# An antibody Fv against a HicA family toxin

The binder covers a patch of an addiction module toxin of the HicA family, from Bacteria candidate phyla. This surface comprises a helix rich in basic residues, the adjacent strands and nearby loops.

Target sequence: MKPINAEKLIKILRKHGFIVSRQKGSHMIWKNLATNTIVPVPLHGKSKPIPIGTLLAIIKQSKISKEEFKP

Starting Fv: VH: EVQLLESGGGVVQPGGSLRLSCAASGFTFDEDTMNWVRQAPGRGLEWVSAISGVTLRAYYADSVKGRFTISRDNSKNTLYLQMNSLRAEDTAVYYCAKLSLLESGGIYGSTIAYWGQGTLVTVSS VL: DIVMTQSPLSLPVTPGEPASISCRSSQSLLKSGEFQLLDWYLQKPGQSPQLLIYLVSKRASGVPDRFSGSGSGTDFTLKISRVEAEDVGVYYCMQLQQYPYTFGQGTRLEIK

Predicted complex (target, then binder):
């Protein structure tokens, strides 16, 4: 899996119906209103790559297919 | 510039059908949840339906559930509303509206920031 | 469903005077740590709605600072510090906290 930045992650979440539900500390919290699924997204540098461990955790929490995150 | 242009409104008899279209430009269409909002003559705004960008998951107000179908064609940058079994109370101007991500002072908000000009649907015998 | 109730429904105002519009939700929009997704729109005569305020109190781009939003929980207020002729129209609050999205009935602001 190649690294992606927060800007791309946010686009994927928006495509899948997530909205911003809060900002806490260094994170945005995204929520899907239909499923109540929540996903934290780092706020530091939208163009900086998200660490792979964090990205894998986000994908799992989102319940979005891993295929949607591939280039 | 974000632009949303509705079409397909007209006069139809009760029990009839219409399909509305909304042509979108000035943004990446498949990234955003799209909405239909209607306004009966002399009345307030009523949210009708929403559809996500790529999951094509759709949501409906109870007043239209089972009769209306929202859809989108991301290759044509077009949002649709198929309206079946139309009733007099469906008479309204129908607006296409875009859910957007806005930022102010480092705070991000999801909100409906862009609206089309609307298309009039009249259900009358 | 969250019912949004506005008052007054009709608001005649003398130009240069303040105006205040109330919006009350049937359920609290305040949840532990979450934003309150409460917007205000203006629909000028013959026009589509336009966003004024989002997240209770954030002005949309190009909205004059005479417009302000406040409130929490179930009670929200839109204030116009000095009404101008171009402010005539119908004001709506809307919640995006949950589906279905719902609007208040609207407040018609008129110059008297």
């Amino acid at each position: 899996m190649k690294p992606i930045n927060a800007e791309k992650l946010i686009k994927i979440l928006r495509k899948h119906g997530f909205i911003v539900s809060r900002q806490k500390g260094s994170h945005m919290i995204w929520k899907n209103l239909a499923t109540n699924t929540i996903v934290p997204v780092p706020l530091h540098g939208k163009s900086k790559p998200i660490p792979i461990g964090t990205l894998l955790a986000i994908i799992k929490q989102s319940k979005i297919s891993k295929e949607e995150f591939k280039p | 510039e974000v632009q949303l242009l509705e079409s397909g409104g007209g006069v139809v008899q009760p029990g009839g059908s219409l399909r509305l279209s909304c042509a979108a430009s000035g943004f990446t269409f498949d990234e955003d949840t799209m909405n239909w909002v209607r306004q009966a003559p002399g009345r307030g705004l009523e949210w009708v339906s929403a559809i996500s960008g790529v999951t094509l998951r759709a949501y409906y107000a109870d007043s239209v559930k089972g009769r209306f179908t929202i859809s989108r064609d991301n290759s044509k940058n077009t949002l649709y509303l198929q309206m079946n079994s139309l009733r007099a109370e469906d008479t309204a101007v129908y607006y296409c509206a875009k859910l957007s991500l806005l930022e102010s002072g480092g705070i991000y908000g999801s909100t409906i920031a862009y609206w089309g000009q609307g298309t009039l649907v009249t259900v009358s015998s | 469903d969250i019912v949004m109730t506005q008052s007054p429904l009709s608001l005649p105002v003398t130009p240069g005077e303040p105006a205040s519009i109330s919006c009350r939700s049937s359920q609290s929009l305040l949840k532990s740590g979450e934003f309150q997704l409460l917007d205000w729109y203006l629909q000028k005569p013959g026009q589509s709605p336009q966003l004024l305020i989002y997240l209770v109190s954030k002005r949309a781009s190009g909205v004059p600072d005479r417009f302000s939003g406040s409130g929490s929980g179930t009670d929200f207020t839109l204030k116009i510090s000095r009404v101008e002729a171009e402010d005539v129209g119908v004001y709506y609050c809307m919640q995006l906290q949950q589906y279905p999205y719902t609007f208040g009935q609207g407040t018609r602001l008129e110059i008297k």

All structures and binding outcomes here are computed, and none comes from an assay. Numbering is sequential along each chain. Binder residues are marked heavy or light, and each trial is compared with the best design so far.

## Heavy-chain loops on the helix and strands

Problem: Heavy L101, in CDR-H3, packs against target R14 and W30. Is L101->I likely to hurt the interaction?

Solution: Yes, predicted binding falls sharply. Isoleucine touches the same residues and light Y99 gains target A34, so the contacts do not explain the loss. Branching next to the backbone may strain the loop.

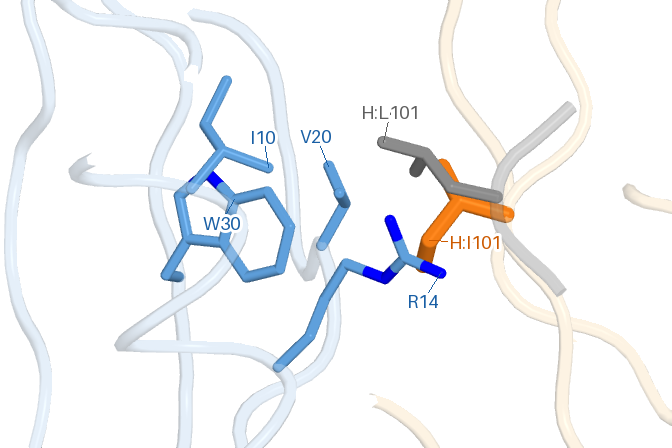
Heavy L101->I near target R14 and W30, with the old side chain gray, the new one orange and target residues blue. Throughout, dashed lines are the polar contacts of just the one model drawn; the discussion ignores those that don't recur across predictions.

Problem: Heavy G53, in CDR-H2, makes a backbone hydrogen bond with target K15. Is the Fv a worse binder after G53->Q?

Solution: Yes, it is predicted to bind worse. Glutamine keeps the bond and adds packing against K15, but the loop may need glycine's conformational freedom.

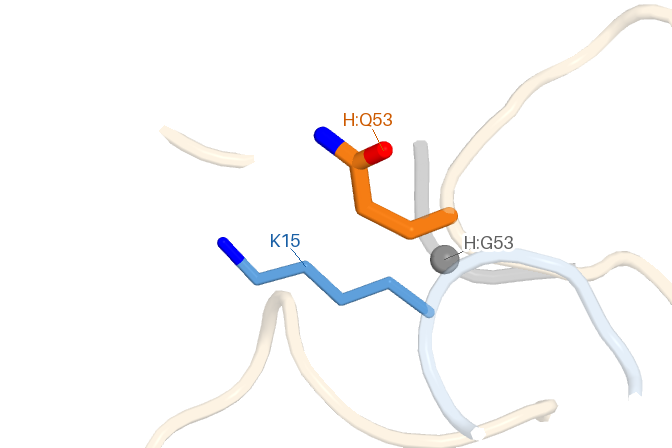
Heavy G53->Q beside target K15.

Problem: Heavy D32, in CDR-H1, forms a salt bridge with target R14, while heavy G53 bonds to the K15 backbone. Do D32->E and G53->K together impair binding?

Solution: Yes, predicted binding is severely impaired, and no reliable pose emerges. A longer acid could misplace the salt bridge, and lysine could be repelled by the basic helix, but their effects cannot be separated.

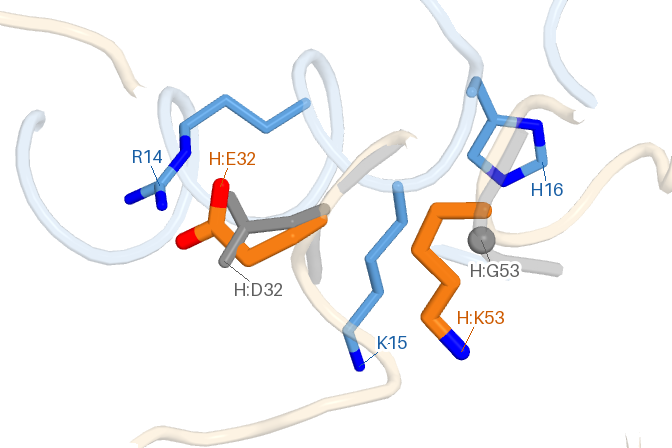
Heavy D32->E and G53->K laid onto the earlier pose, near target R14, K15 and H16.

Problem: In CDR-H3, heavy Y108 has a backbone hydrogen bond to target Q23 and rests on M28. Heavy S110 packs against target I19 and bonds to the V20 backbone. Is the variant with Y108->L and S110->R predicted to be the better binder?

Solution: No, it is predicted to be far worse, with no dependable placement. Losing the ring, crowding the strand with arginine, or both could be responsible.

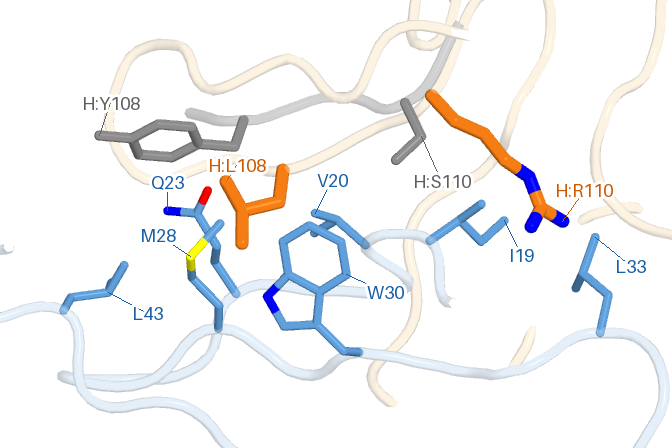
Heavy Y108->L and S110->R laid onto the earlier pose, near target I19, V20, Q23 and M28.

Problem: Heavy R57, in CDR-H2, only grazes target A34. Is the predicted effect of R57->Y on affinity enhancing, neutral or detrimental?

Solution: Enhancing, and the mutation is carried forward. Tyrosine lies against target A34 and T35. Its flat ring probably covers this loop better, and it removes a positive charge facing a basic target.

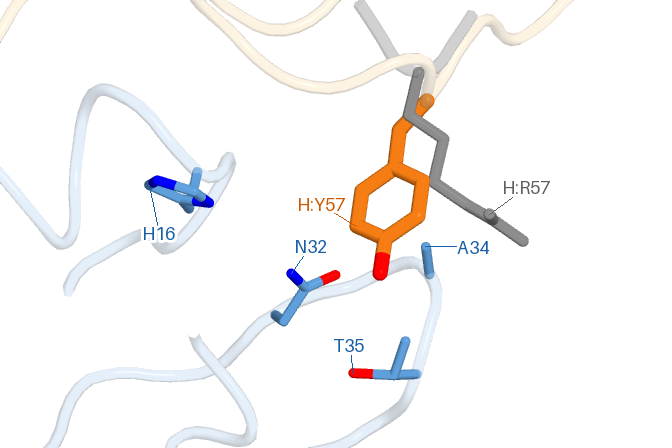
Heavy R57->Y near target H16, N32, A34 and T35.

Problem: Heavy Y108 now hydrogen-bonds to target K46 as well as contacting Q23 and M28. Could you say whether Y108->R is likely to hurt the interaction?

Solution: Yes, it likely hurts badly, and the model finds no convincing pose. Arginine gives up aromatic packing and brings positive charge near K46, either of which could unsettle the loop.

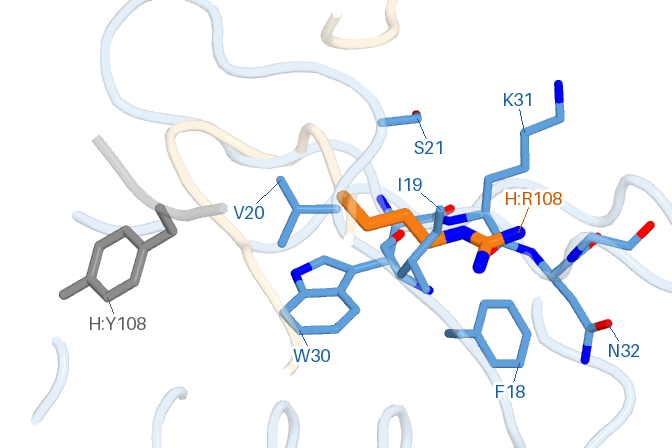
Heavy Y108->R laid onto the earlier pose, with target I19, V20, W30 and K31.

## CDR-L1 and the heavy loops around the strands

Problem: Light K31, in CDR-L1, sits close to another lysine, the target's own K31. Does light K31->E make a worse binder?

Solution: No, it is predicted to bind better, and the mutation is kept. The glutamate makes no lasting target contact, and heavy Y108 loses its bond to K46. Relief of charge repulsion is the likely benefit.

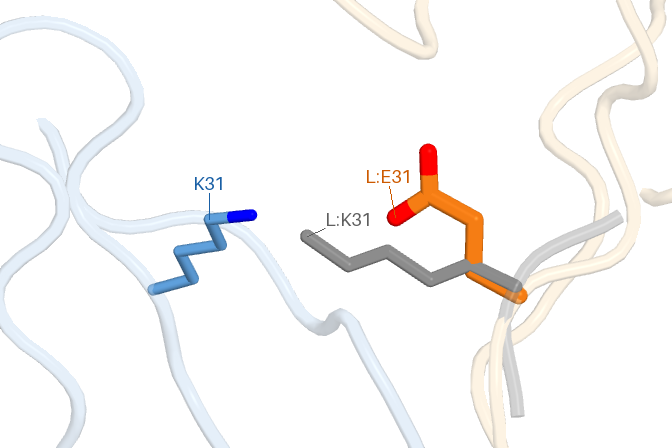
Light K31->E opposite target K31.

Problem: Heavy G106, in CDR-H3, has no stable target contact in the best design so far. Does G106->L impair binding?

Solution: Yes, predicted binding is greatly impaired. Leucine just brushes target Q23 and L43, while light S32 gains a backbone hydrogen bond to target R22. These contacts do not account for the drop, so the loop's shape may depend on glycine.

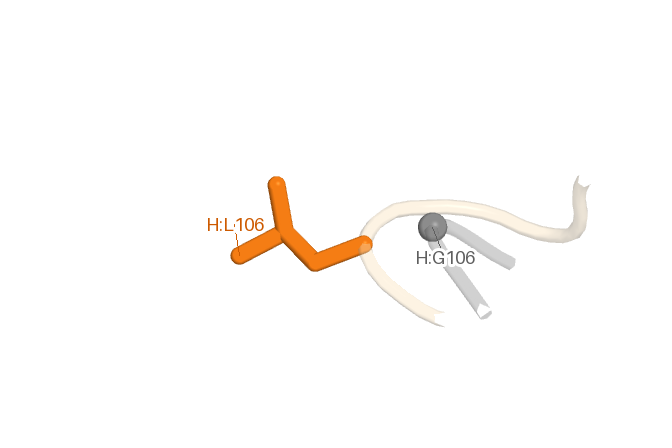
Heavy G106->L, with no target residue near enough to be drawn.

Problem: Heavy D32 pairs with target R14, and light F35, in CDR-L1, packs against target V20 and S21. Is the variant with heavy D32->R and light F35->R predicted to bind better?

Solution: No, it is predicted to be much worse, and its pose is uncertain. Replacing a salt bridge with like charges is a plausible cause, but the second arginine may also contribute.

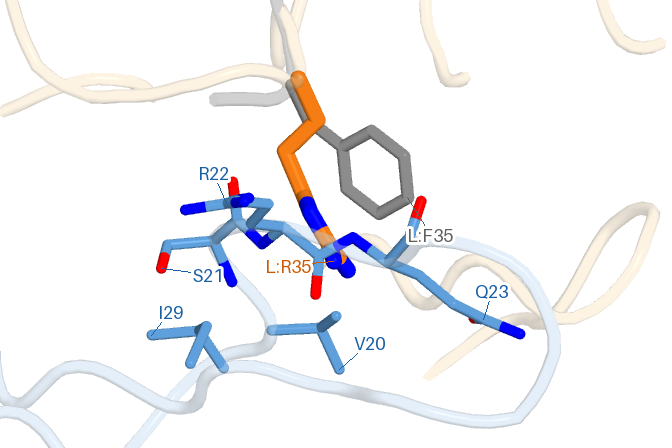
Light F35->R laid onto the earlier pose, near target V20, S21, R22 and Q23.

Problem: Heavy S110 touches target I19 and hydrogen-bonds to the V20 backbone. How would you classify the predicted effect of S110->T on affinity?

Solution: Detrimental. Threonine preserves both contacts and heavy Y108 regains its bond to target K46, which leaves the loss unexplained. Branching beside the backbone may fit poorly here.

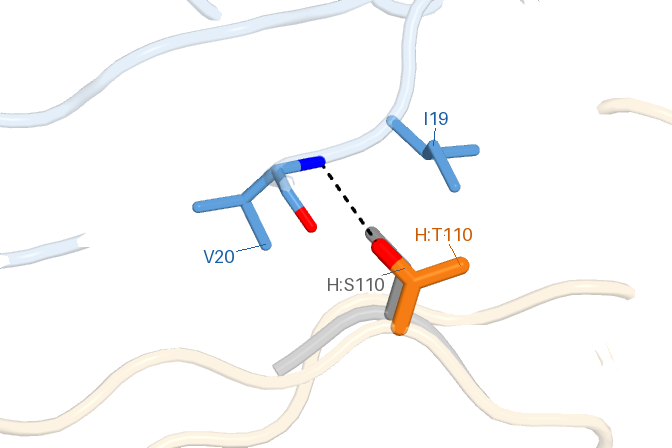
Heavy S110->T beside target I19 and V20.

Problem: Light G33, in CDR-L1, makes no consistent contact with the target. Is G33->R likely to hurt the interaction?

Solution: No, predicted binding stays about the same, and the mutation is not kept. Arginine approaches the like charge of target K24, perhaps with enough room to avoid much penalty.

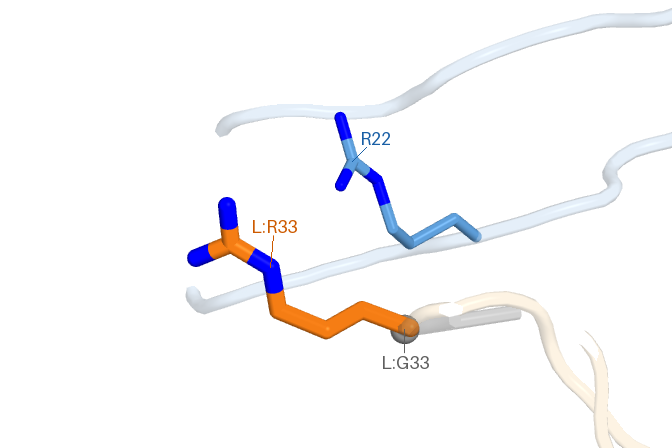
Light G33->R near target R22.

## Target K15 and its neighbors on the helix and strands

Problem: Heavy V54, in CDR-H2, packs against target K15 and H16 and shares a backbone hydrogen bond with K15. Light L37, in CDR-L1, rests on target I19. Is the Fv a worse binder after heavy V54->S and light L37->R?

Solution: No, it is predicted to bind better, and both mutations are carried forward. Both new residues retain the old contacts. Heavy Y57 gains packing on target H16 and T35, and heavy Y108 bonds to K46. Heavy E31, T55 and L101 lose packing on target K15, H16 and R14, respectively. The interface may settle more comfortably, but neither mutation can be credited alone.

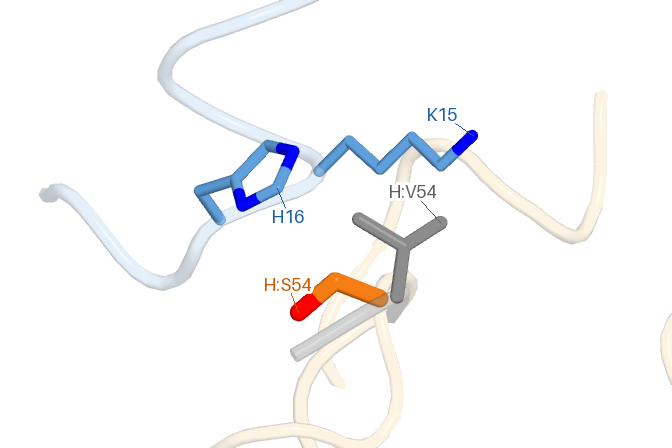
Heavy V54->S beside target K15 and H16.

Problem: Heavy S54 contacts target K15 and H16, and heavy S110 contacts I19 and V20. Do S54->T and S110->N together impair binding?

Solution: No, predicted binding is left intact, though neither mutation is adopted. Both hydrogen bonds survive, which may explain the tolerance. Threonine loses H16, while heavy L101 regains target R14.

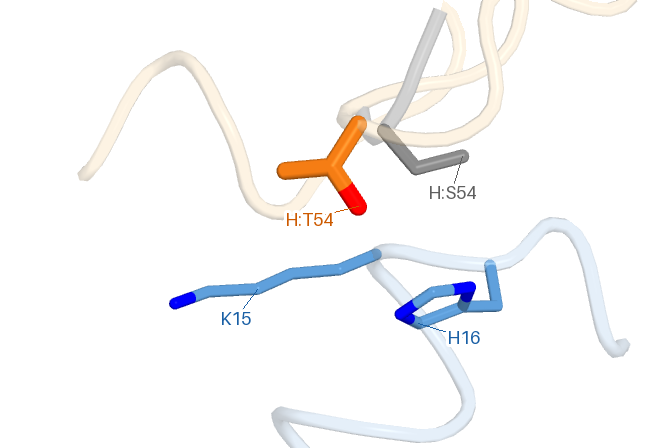
Heavy S54->T beside target K15 and H16.

Problem: Heavy L101 now packs against target W30 alone. Is the L101->H variant predicted to be the better binder?

Solution: No, it is predicted to be comparable, so leucine stays. Histidine touches target R14 and W30, heavy E31 gains a salt bridge with R14, and heavy Y108 reaches V20. Like leucine, histidine branches farther from the backbone than isoleucine does, which may be why it fits.

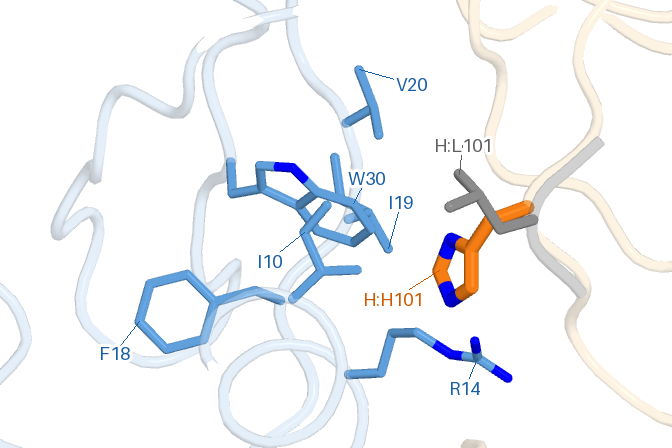
Heavy L101->H near target R14, V20 and W30.

Problem: Heavy S54 bonds to the target K15 backbone and packs against K15 and H16. Light E34, in CDR-L1, touches target S21 and forms a salt bridge with target K31. Are heavy S54->P and light E34->Q together predicted to be enhancing, neutral or detrimental?

Solution: Detrimental. Proline, which has no backbone NH, loses the hydrogen bond and H16. The uncharged glutamine only skims target S21, R22 and K31. Either change could outweigh the return of heavy L101 to target R14.

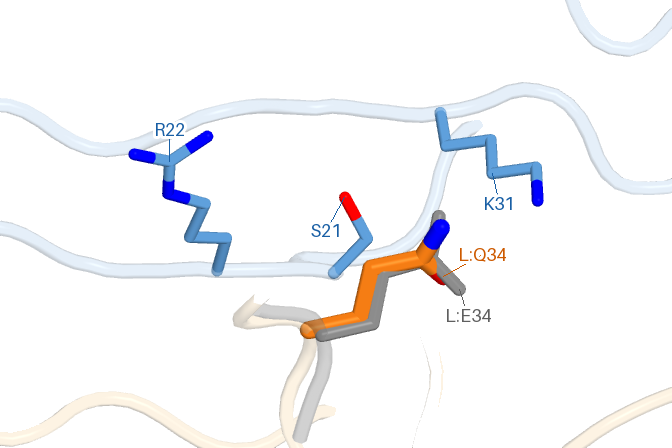
Light E34->Q near target S21, R22 and K31.

Problem: Light F35 lies along target V20 through Q23 and makes a backbone hydrogen bond with S21. Could you say whether F35->Q is likely to hurt the interaction?

Solution: No, predicted binding hardly changes, and phenylalanine stays. Glutamine keeps only the backbone bond, light E34 loses its packing on target S21, and heavy L101 regains R14. The backbone pairing may matter more than the ring.

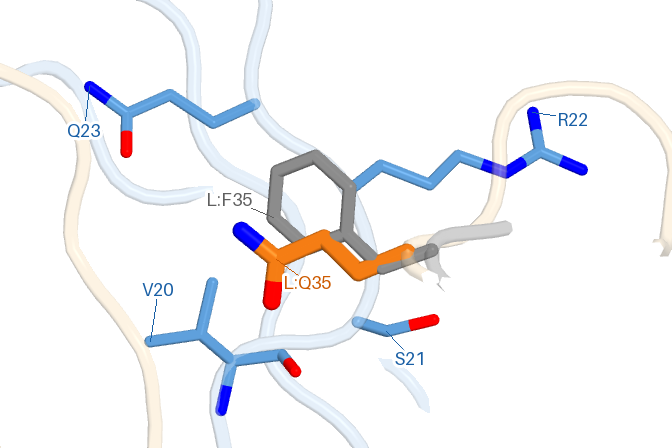
Light F35->Q along target V20, S21, R22 and Q23.

## The whole interface

The best design overall combines heavy V54->S and R57->Y with light K31->E and L37->R. It is predicted to bind far better than the start, with a confidently modelled interface.

Final Fv: VH: EVQLLESGGGVVQPGGSLRLSCAASGFTFDEDTMNWVRQAPGRGLEWVSAISGSTLYAYYADSVKGRFTISRDNSKNTLYLQMNSLRAEDTAVYYCAKLSLLESGGIYGSTIAYWGQGTLVTVSS VL: DIVMTQSPLSLPVTPGEPASISCRSSQSLLESGEFQRLDWYLQKPGQSPQLLIYLVSKRASGVPDRFSGSGSGTDFTLKISRVEAEDVGVYYCMQLQQYPYTFGQGTRLEIK

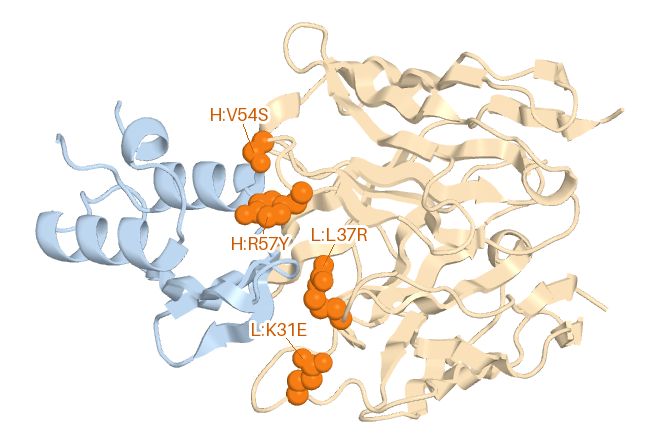
The final complex, with the target pale blue, the binder pale orange and side chains that differ from the start as orange spheres.

The predictions favor acids facing the target's basic residues: heavy D32 at R14, light E34 at target K31, and glutamate instead of lysine at light 31. They also favor tyrosine at heavy 57, covering target H16, A34 and T35, and at heavy 108, against M28, L43 and K46. Heavy Y59 and light Y99 and Y101, never varied, complete the cover over target A34 and L33.

Hydrogen bonds to the target backbone run through the interface. The predictions favor glycine at heavy 53 and a small residue at heavy 54 against K15, serine at heavy 110 against V20, and an intact backbone pairing between light 35 and S21. Leucine or histidine suits heavy 101, against target W30.

The predictions argue against enlarging heavy G53 or G106, placing isoleucine at heavy 101 or threonine at heavy 110, and putting arginine at heavy 108. Positive charge is best judged by location, since arginine appears tolerated at light 33 and 37. Extra contacts alone do not ensure better predicted binding.